# Notes on a Designed Minibinder for a Uma2 Family Endonuclease

## The surface under study

The target was a Uma2 family endonuclease from Myxococcota. The binder covered a stretch of target strand around Ile159, a neighboring helix rich in arginine (Arg118, Arg123, Arg126), and an acidic patch that includes Glu144 and Glu167. Structures and binding outcomes here were all computed from models; none was measured.

Target sequence: MVSTARKLHTVADLDAFDQDEDRVELIGGEIVRESTSFEHGDAQLSIGIEIKGRFQGSGPPGGEGWWFGSEVDVVYSEIDCFRHDVSGWRKSRVPDRPAGRRVRIRPDWVCEILSTNRNKDLRDKRRTLHQHGVPHYWIMDLEEPLLTVLRHHADGYVIIATVGPGERARLEPFDAVELEVAALFGDLG

The 63-residue starting binder laid a short strand, residues 10 to 12, along target Ile159, followed by an acidic loop and a long first helix. Each round changed the running best, and a change was carried forward only if predicted binding improved.

Starting binder: MLREFELVLHLILFDDDFDEEMLKLIKEYHRAIRSGDEEEAEKVLRELRKLNARGKRRYRRRR

Co-folded model of the target and the binder:
């Protein structure tokens, strides 16, 4: 059954887009186009360096190993397919490396790097992540640089830390190491 | 001992909360703490708690 432009879209509708040229997500049945910037990509790479560099393989002492991906499309439902800036899966829960164009295994950790004017997307994403039990959620704001660290709670996400450049911290779920927060943003001084 | 850990921890972003307003106030709070402006930090924290309480009430009434 076909409806007007207000129809909810599904994951199947994403096949109409060129994956290499279109940066699209499906958020609550709405197709949302993304943009990017140098500073966004720099922060994304820097998070990979600082987190994946320490937690790939067997992980650091006192921690565990993880799988990480950037720009990975994760399918949560027929109407929710998010392209996370960075996402991670604990190897203890997901022993085989996730594979393919669309991953249907919910991550254990997600990091979203804010671009301008994404308020509605953030709320809808947070709701869906919470509904699917994603344990750890990081929101990185580049404008007035601040990282907000969230942990899953029965009623929503709990804010367990806020940190900015110039601080050092152990941040769940990667609290086995102390991170230099400026390095996550790509700016070491 | 970081004050922001003591004051920001335990706020819950309920599913129907106003994420943009919450994130803006969290940034203002962090800035006030880092600059040592205790009066502003307390003022912003009161606004954060008001907004969070609105979110909790909307969450409980959601149909």
């Amino acid at each position: 059954m076909v409806s007007t432009a207000r129809k909810l879209h599904t994951v199947a509708d994403l096949d109409a887009f060129d994956q290499d040229e279109d940066r699209v997500e499906l958020i609550g049945g709405e197709i949302v186009r993304e943009s990017t910037s140098f500073e966004h990509g720099d922060a994304q790479l820097s998070i990979g360096i600082e987190i994946k560099g320490r937690f790939q393989g067997s992980g650091p002492p006192g921690g565990e190993g993880w799988w990480f991906g950037s720009e990975v499309d994760v399918v949560y439902s027929e109407i929710d397919c998010f392209r996370h800036d960075v996402s991670g899966w604990r190897k203890s829960r997901v022993p085989d490396r996730p594979a393919g164009r669309r991953v249907r295994i919910r991550p254990d950790w997600v990091c979203e790097i804010l671009s301008t004017n994404r308020n509605k997307d953030l709320r809808d994403k947070r709701r869906t992540l919470h509904q699917h039990g994603v344990p750890h959620y990081w929101i990185m704001d580049l404008e007035e640089p601040l990282l907000t660290v969230l942990r899953h709670h029965a009623d929503g996400y709990v804010i367990i830390a806020t940190v900015g450049p110039g601080e050092r911290a152990r941040l769940e779920p990667f609290d086995a190491v102390e991170l230099e927060v400026a390095a996550l943003f790509g700016d070491l001084g | 001992m970081l004050r922001e850990f003591e004051l920001v921890l335990h706020l819950i972003l309920f599913d129907d909360d106003f994420d943009e307003e919450m994130l803006k106030l969290i940034k203002e709070y962090h800035r006030a703490i880092r600059s040592g402006d205790e009066e502003e930090a307390e003022k912003v924290l009161r606004e954060l708690r008001k907004l969070n309480a609105r979110g909790k009430r909307r969450y409980r009434r959601r149909r």

## The pairing strand and the acidic loop

The first round combined Leu11 to Ile, Ser35 to Ala and Arg49 to Asp. Binder Leu11 paired through its backbone with target Ile159; Ser35 and Arg49 had no steady partner on the target. Binding to the target under this trio was predicted to be impaired, so the running best stood. The binder shifted, and Ile11 only grazed target Tyr157 and Ile159. Leu13 also lost its backbone hydrogen bond to target Arg126. The weaker strand contacts may explain the drop, but the three substitutions cannot be separated.

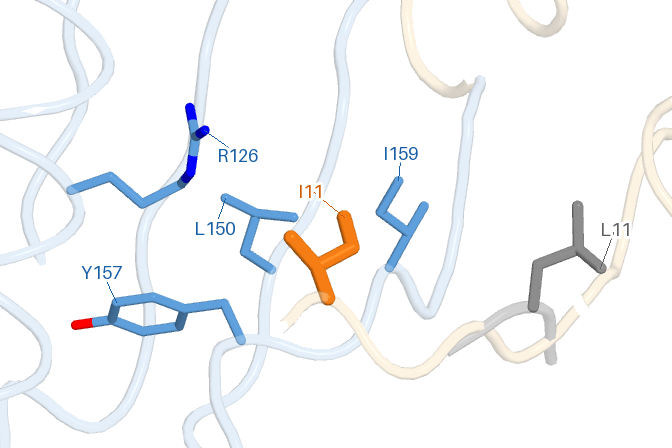
Close-up of Leu11 to Ile, with the old side chain gray, the new one orange, and target residues Arg126, Leu150, Tyr157 and Ile159 blue; the old binder is laid onto the new pose. Throughout, dashed lines are the polar contacts of just the one model drawn; the description keeps to bonds found in a majority of the models.

Next came Phe5 to Val, Asp19 to Glu and Glu20 to Lys. Phe5 had brushed target Ile160, Asp19 held a salt bridge with target Arg126 and lay against Arg123, and Glu20 rested on target Asn119. Predicted change in binding for the set: a decrease. Glu19 kept both of its arginine contacts, whereas Lys20 found no steady partner and the strand pairing at Ile159 was lost. A positive charge at position 20, near the target's arginines, was probably unhelpful, though the other two changes may have contributed.

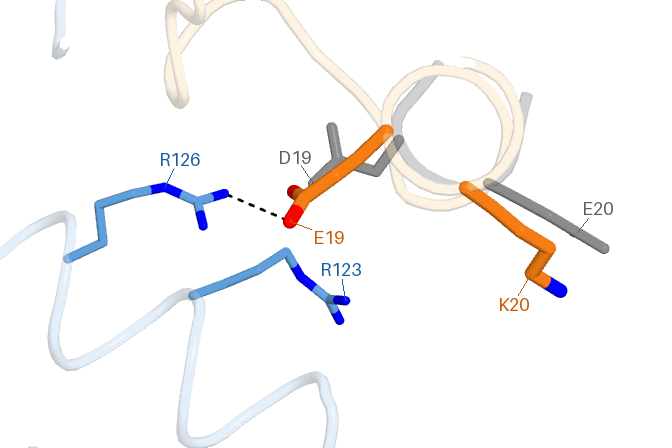
Close-up of Asp19 to Glu and Glu20 to Lys near target Arg123 and Arg126, with the old binder laid onto the new pose.

The third round took Glu4 to Leu, Asp17 to Asn and Asp19 to Glu. Glu4 had no steady contact, Asp17 lightly touched target Arg123 and Arg126, and Asp19 was as before. It would seem that this combination left predicted affinity for the target lower. Leu4 gained a contact with target Thr162 and Glu19 kept its salt bridge to Arg126, but Asn17 touched nothing and the strand pairing at Ile159 again disappeared. That loss may have outweighed the gains; which substitution caused it is unclear.

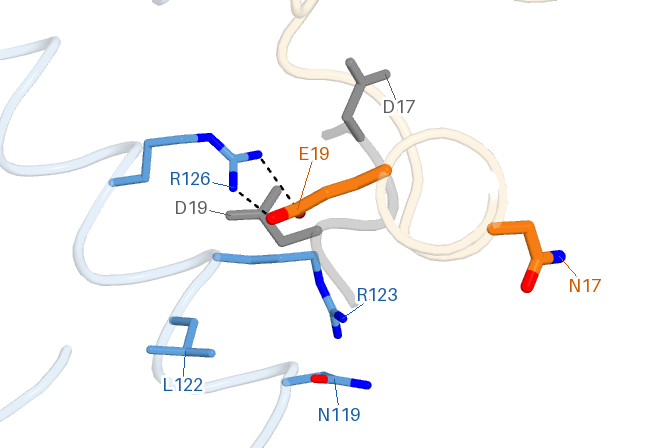
Close-up of Asp19 to Glu and Asp17 to Asn, with target residues Asn119, Leu122, Arg123 and Arg126.

## The strand and the helix face together

Leu9 to Phe, Ile26 to Met and Arg31 to Gln were then tried at once. Leu9 lay on target Ile160, Ile26 on target Ile159 and Thr162, and Arg31 formed a salt bridge with target Glu144. Variant with all three, predicted target affinity versus the running best: much lower. The model no longer placed the binder reliably, so there were no new contacts to read. Losing the positive charge opposite Glu144 is one plausible cause among three changes.

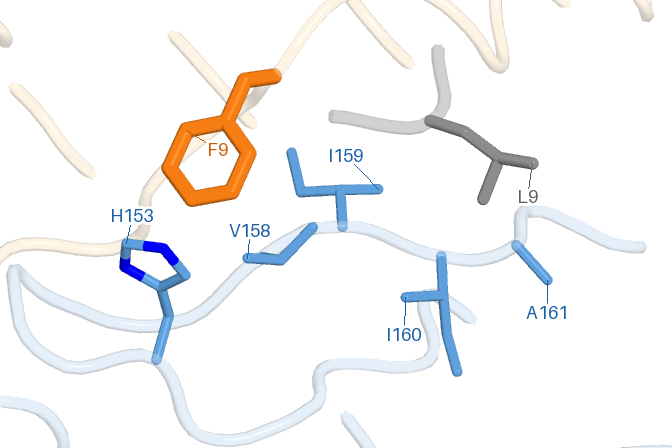
Close-up of Leu9 to Phe, with target residues His153, Val158, Ile159, Ile160 and Ala161, the variant laid onto the earlier design's pose.

Another trio was Ile12 to Val, Glu20 to Lys and Ile26 to Phe. Ile12 covered target His153, Asp155 and Gly156; Glu20 and Ile26 had the contacts already described. Here the trio lowered predicted binding by a large margin. With no dependable placement, its contacts could not be compared. Phe is bulkier than Ile and Lys reverses the charge of Glu, so either could have hurt; the round does not say which.

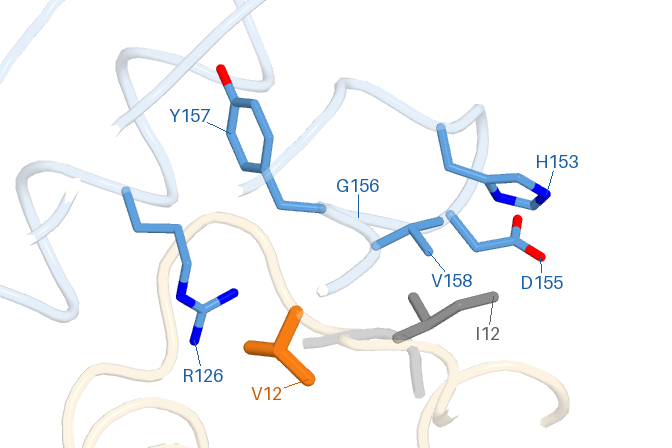
Close-up of Ile12 to Val, with target residues Arg126, His153, Asp155, Gly156, Tyr157 and Val158, the variant laid onto the earlier design's pose.

Leu11 to Ala, Glu20 to Arg and Arg34 to Met followed. Besides the strand pairing of Leu11 and the Asn119 contact of Glu20, this touched Arg34, which formed a salt bridge with target Glu167. It seems that these changes, placed in the running best, were strongly unfavorable to predicted binding. The modeled complex lost its definite arrangement. Met cannot replace the charge of Arg34, a likely part of the cost, but not one this round isolates.

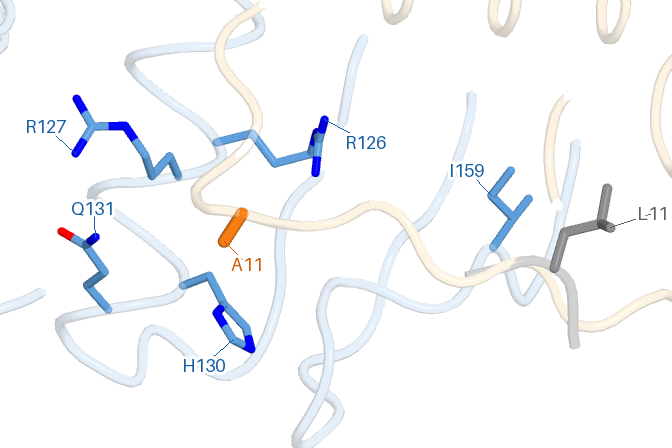
Close-up of Leu11 to Ala, with target residues Arg126, Arg127, His130, Gln131 and Ile159, the variant laid onto the earlier design's pose.

## Loop and helix positions, one at a time

Asp19 to Gln was made alone, at the residue bridging to target Arg126 and lying on Arg123. Binding to the target under this substitution was predicted to be impaired. Gln19 still hydrogen-bonded to Arg126, but the binder moved and its strand pairing with Ile159 was lost. The local contact looks reasonable, so the loss probably lay in the shift, whose origin the contacts do not show.

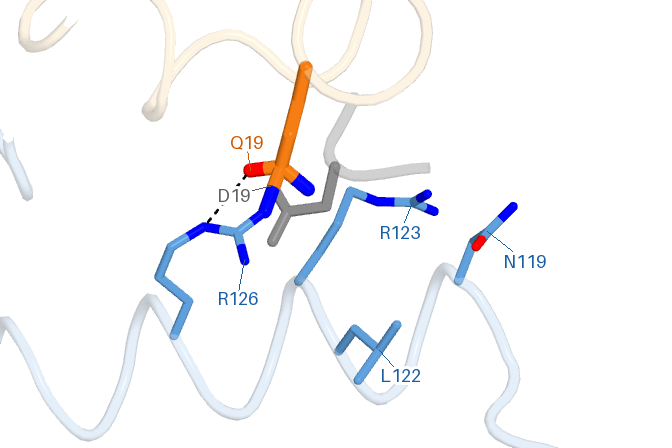
Close-up of Asp19 to Gln, with target residues Asn119, Leu122, Arg123 and Arg126.

Ile26 to Met was also tested singly; Ile26 sat on the helix against target Ile159 and Thr162. Predicted change in binding: a large decrease. No trustworthy placement remained. Met is greasy too, but longer and more flexible, so the spot may be sensitive to side-chain shape.

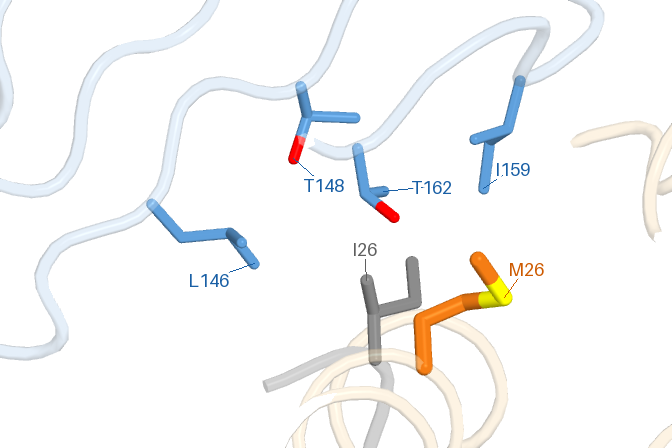
Close-up of Ile26 to Met, with target residues Leu146, Thr148, Ile159 and Thr162.

With Glu20 to Ala, the residue resting on target Asn119 was cut back to a methyl group. It would seem that this left predicted affinity for the target lower. Ala20 had no steady contact, and the strand pairing went as well, despite new contacts from Lys27 and Arg31 to target Glu144. Losing an acidic side chain near the target's arginines is a likely reason.

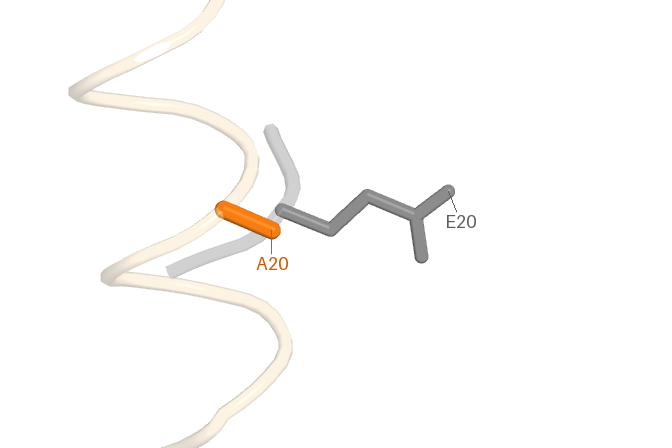
Close-up of Glu20 to Ala, with the old binder laid onto the new pose and no target residue close enough to be drawn.

Arg31 to Gln, now alone, removed the partner of target Glu144. Variant Arg31 to Gln, predicted target affinity versus the running best: much lower. The binder had no settled position in the model. Gln is neutral and cannot form that salt bridge, which probably mattered.

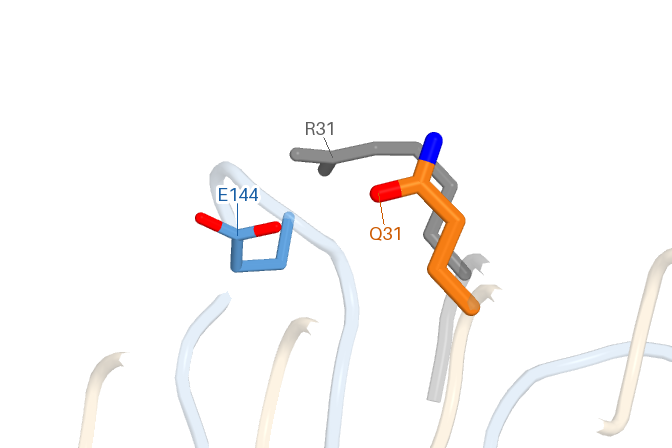
Close-up of Arg31 to Gln beside target Glu144.

Asp19 to Ala returned to the loop residue that contacted target Arg123 and Arg126. Here the substitution kept predicted binding about steady, and the running best was retained. Ala19 merely skimmed Arg126, while Phe5 gained target Thr162 and both Lys27 and Arg31 reached Glu144. Those contacts may have offset the lost salt bridge.

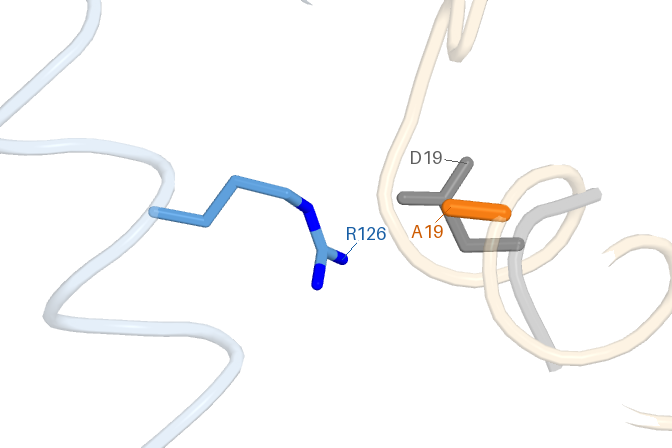
Close-up of Asp19 to Ala near target Arg126, with the old binder laid onto the new pose.

## His30, Leu13 and the strand again

His30 to Glu altered a helix residue lying against target Leu146 and Val163 and hydrogen-bonded to Thr162 and Glu167. It seems that this substitution, placed in the running best, was strongly unfavorable to predicted binding. The complex could not be modeled with confidence. An acid here would face the target's own Glu167, and repulsion is the likely reason.

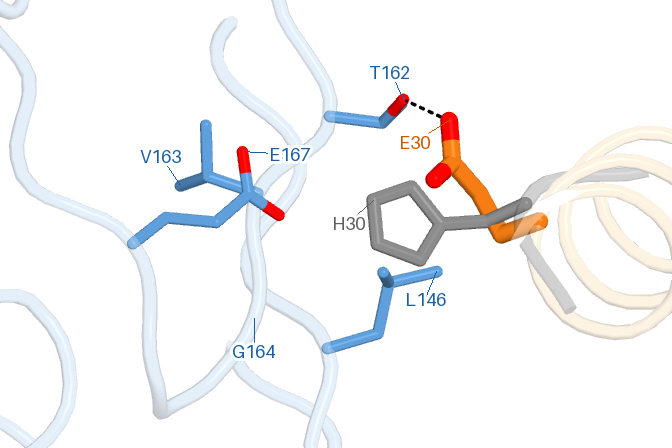
Close-up of His30 to Glu, with target residues Leu146, Thr162, Val163, Gly164 and Glu167.

Leu13 to Glu came next. Leu13 lay on target Arg126, Leu150 and Ile159, and its backbone bonded to Arg126 and Tyr157. Binding to the target under this substitution was predicted to be severely impaired. No firm contacts survived to be described. A charged side chain probably suits the greasy surface of Leu150 and Ile159 poorly.

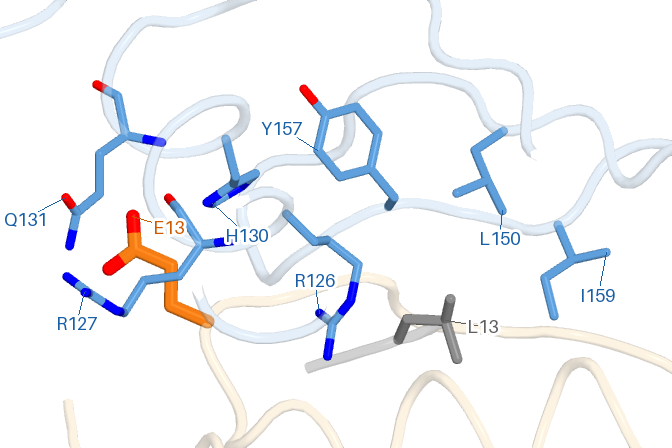
Close-up of Leu13 to Glu, with target residues Arg126, Arg127, His130, Gln131, Leu150, Tyr157 and Ile159, the variant laid onto the earlier design's pose.

Leu11 to Phe, Glu20 to Asn and Arg34 to Lys were combined, affecting the strand pairing, the Asn119 contact and the Glu167 salt bridge. Predicted change in binding: a large decrease. The binder's placement was again unreliable. Lys34 keeps a positive charge, so charge loss there is no explanation; Asn20 does lose one, but the contributions remain tangled.

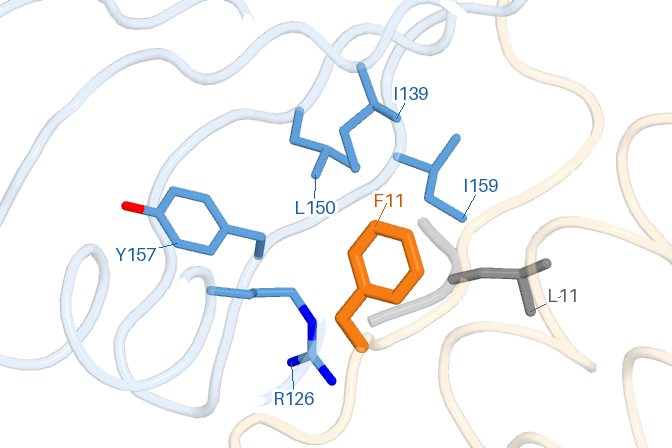
Close-up of Leu11 to Phe, with target residues Arg126, Ile139, Leu150, Tyr157 and Ile159, the variant laid onto the earlier design's pose.

## The leading loop and the turn into the helix

Phe5 to Ala trimmed an aromatic residue that made only slight contact with target Ile160. It would seem that this left predicted affinity for the target much higher, and Ala5 entered the running best. Ala5 touched nothing, but binder Phe18 now lay against target Leu122, Arg126 and Ile139, even as Asp19 lost its arginine contacts. The greasy contact of Phe18 probably helped; how position 5 influenced it is not evident.

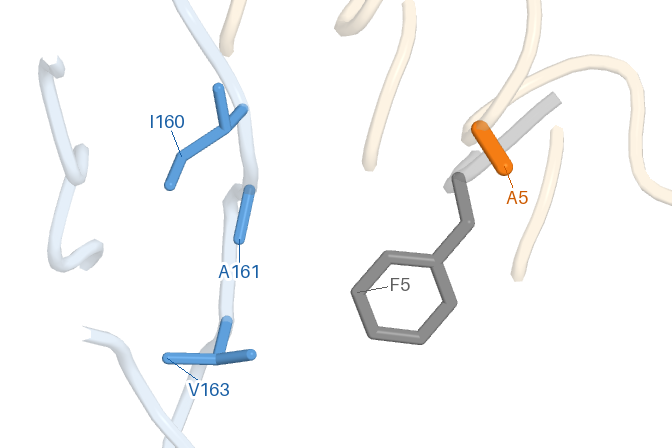
Close-up of Phe5 to Ala, with target residues Ile160, Ala161 and Val163.

On this new background, Ile12 to Arg, Phe18 to Ile and Glu20 to Arg were made together. Ile12 covered target Asp155 and Gly156, Phe18 had its new contacts, and Glu20 now formed a salt bridge with target Arg118. Variant with all three, predicted target affinity versus the running best: much lower. Arg12 did bridge to Asp155, but Ile18 lost every steady contact and Arg20 sat near the like-charged Arg123. Those two losses probably outweighed the new bridge.

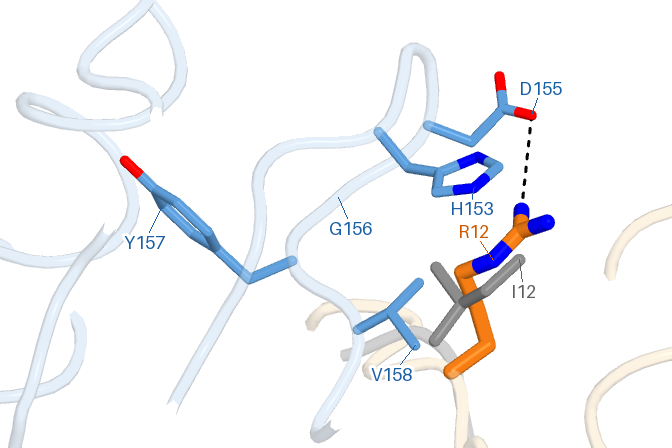
Close-up of Ile12 to Arg, with target residues His153, Asp155, Gly156, Tyr157 and Val158.

Asp15 to Gly, Ile26 to Val and Asn52 to Glu were then introduced. The backbone of Asp15 hydrogen-bonded to target Arg126, Ile26 lay on Ile159, and Asn52 touched nothing. Here the trio raised predicted binding, and all three were carried forward. Gly15 kept the backbone bond, Val26 touched Ile159 more lightly, and Glu52 remained without contact. Leu9 gained Ile159 and Phe14 gained Asp155, which may account for the improvement, though no single change can claim it.

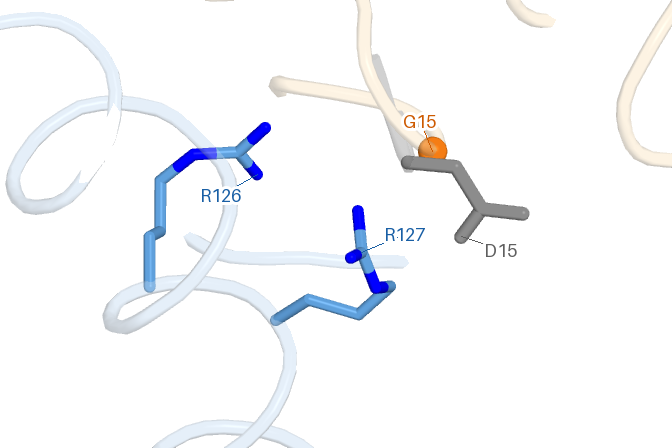
Close-up of Asp15 to Gly, with target residues Arg126 and Arg127.

The overall best was therefore the starting binder with Phe5 to Ala, Asp15 to Gly, Ile26 to Val and Asn52 to Glu, predicted to bind far better than the start.

Final binder: MLREAELVLHLILFGDDFDEEMLKLVKEYHRAIRSGDEEEAEKVLRELRKLEARGKRRYRRRR

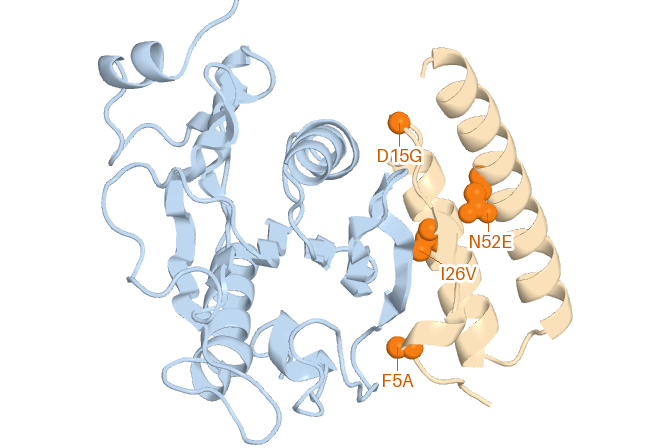
The whole final complex, target pale blue and binder pale orange, with the side chains that differ from the start as orange spheres.

## What this target wants from a binder

The predictions favor a strand paired with target Ile159, flanked by greasy side chains. Leu13 should stay hydrophobic. Leu11 is best left alone, although its replacements were tested only in company. Phe18 appears valuable against Leu122 and Ile139, with the same caution.

On the first helix, position 20 favors Glu beside the target's arginines: Ala alone was worse, and every set containing Lys, Arg or Asn also fell. Position 26 favors a compact, branched greasy residue; Met alone failed badly, while Val was tolerated within an improving set. Arg31 suits Glu144, and His30 suits its mixed surroundings near Glu167. Arg34 also pairs with Glu167, but its own importance was never isolated.

Asp19 seems dispensable, since Ala held predicted binding steady, though Gln did not. A small residue at position 5 is favored, and Gly is acceptable at 15 in the final combination. The things to avoid are acids facing Glu167, positive charge at position 20, and charge in place of Leu13.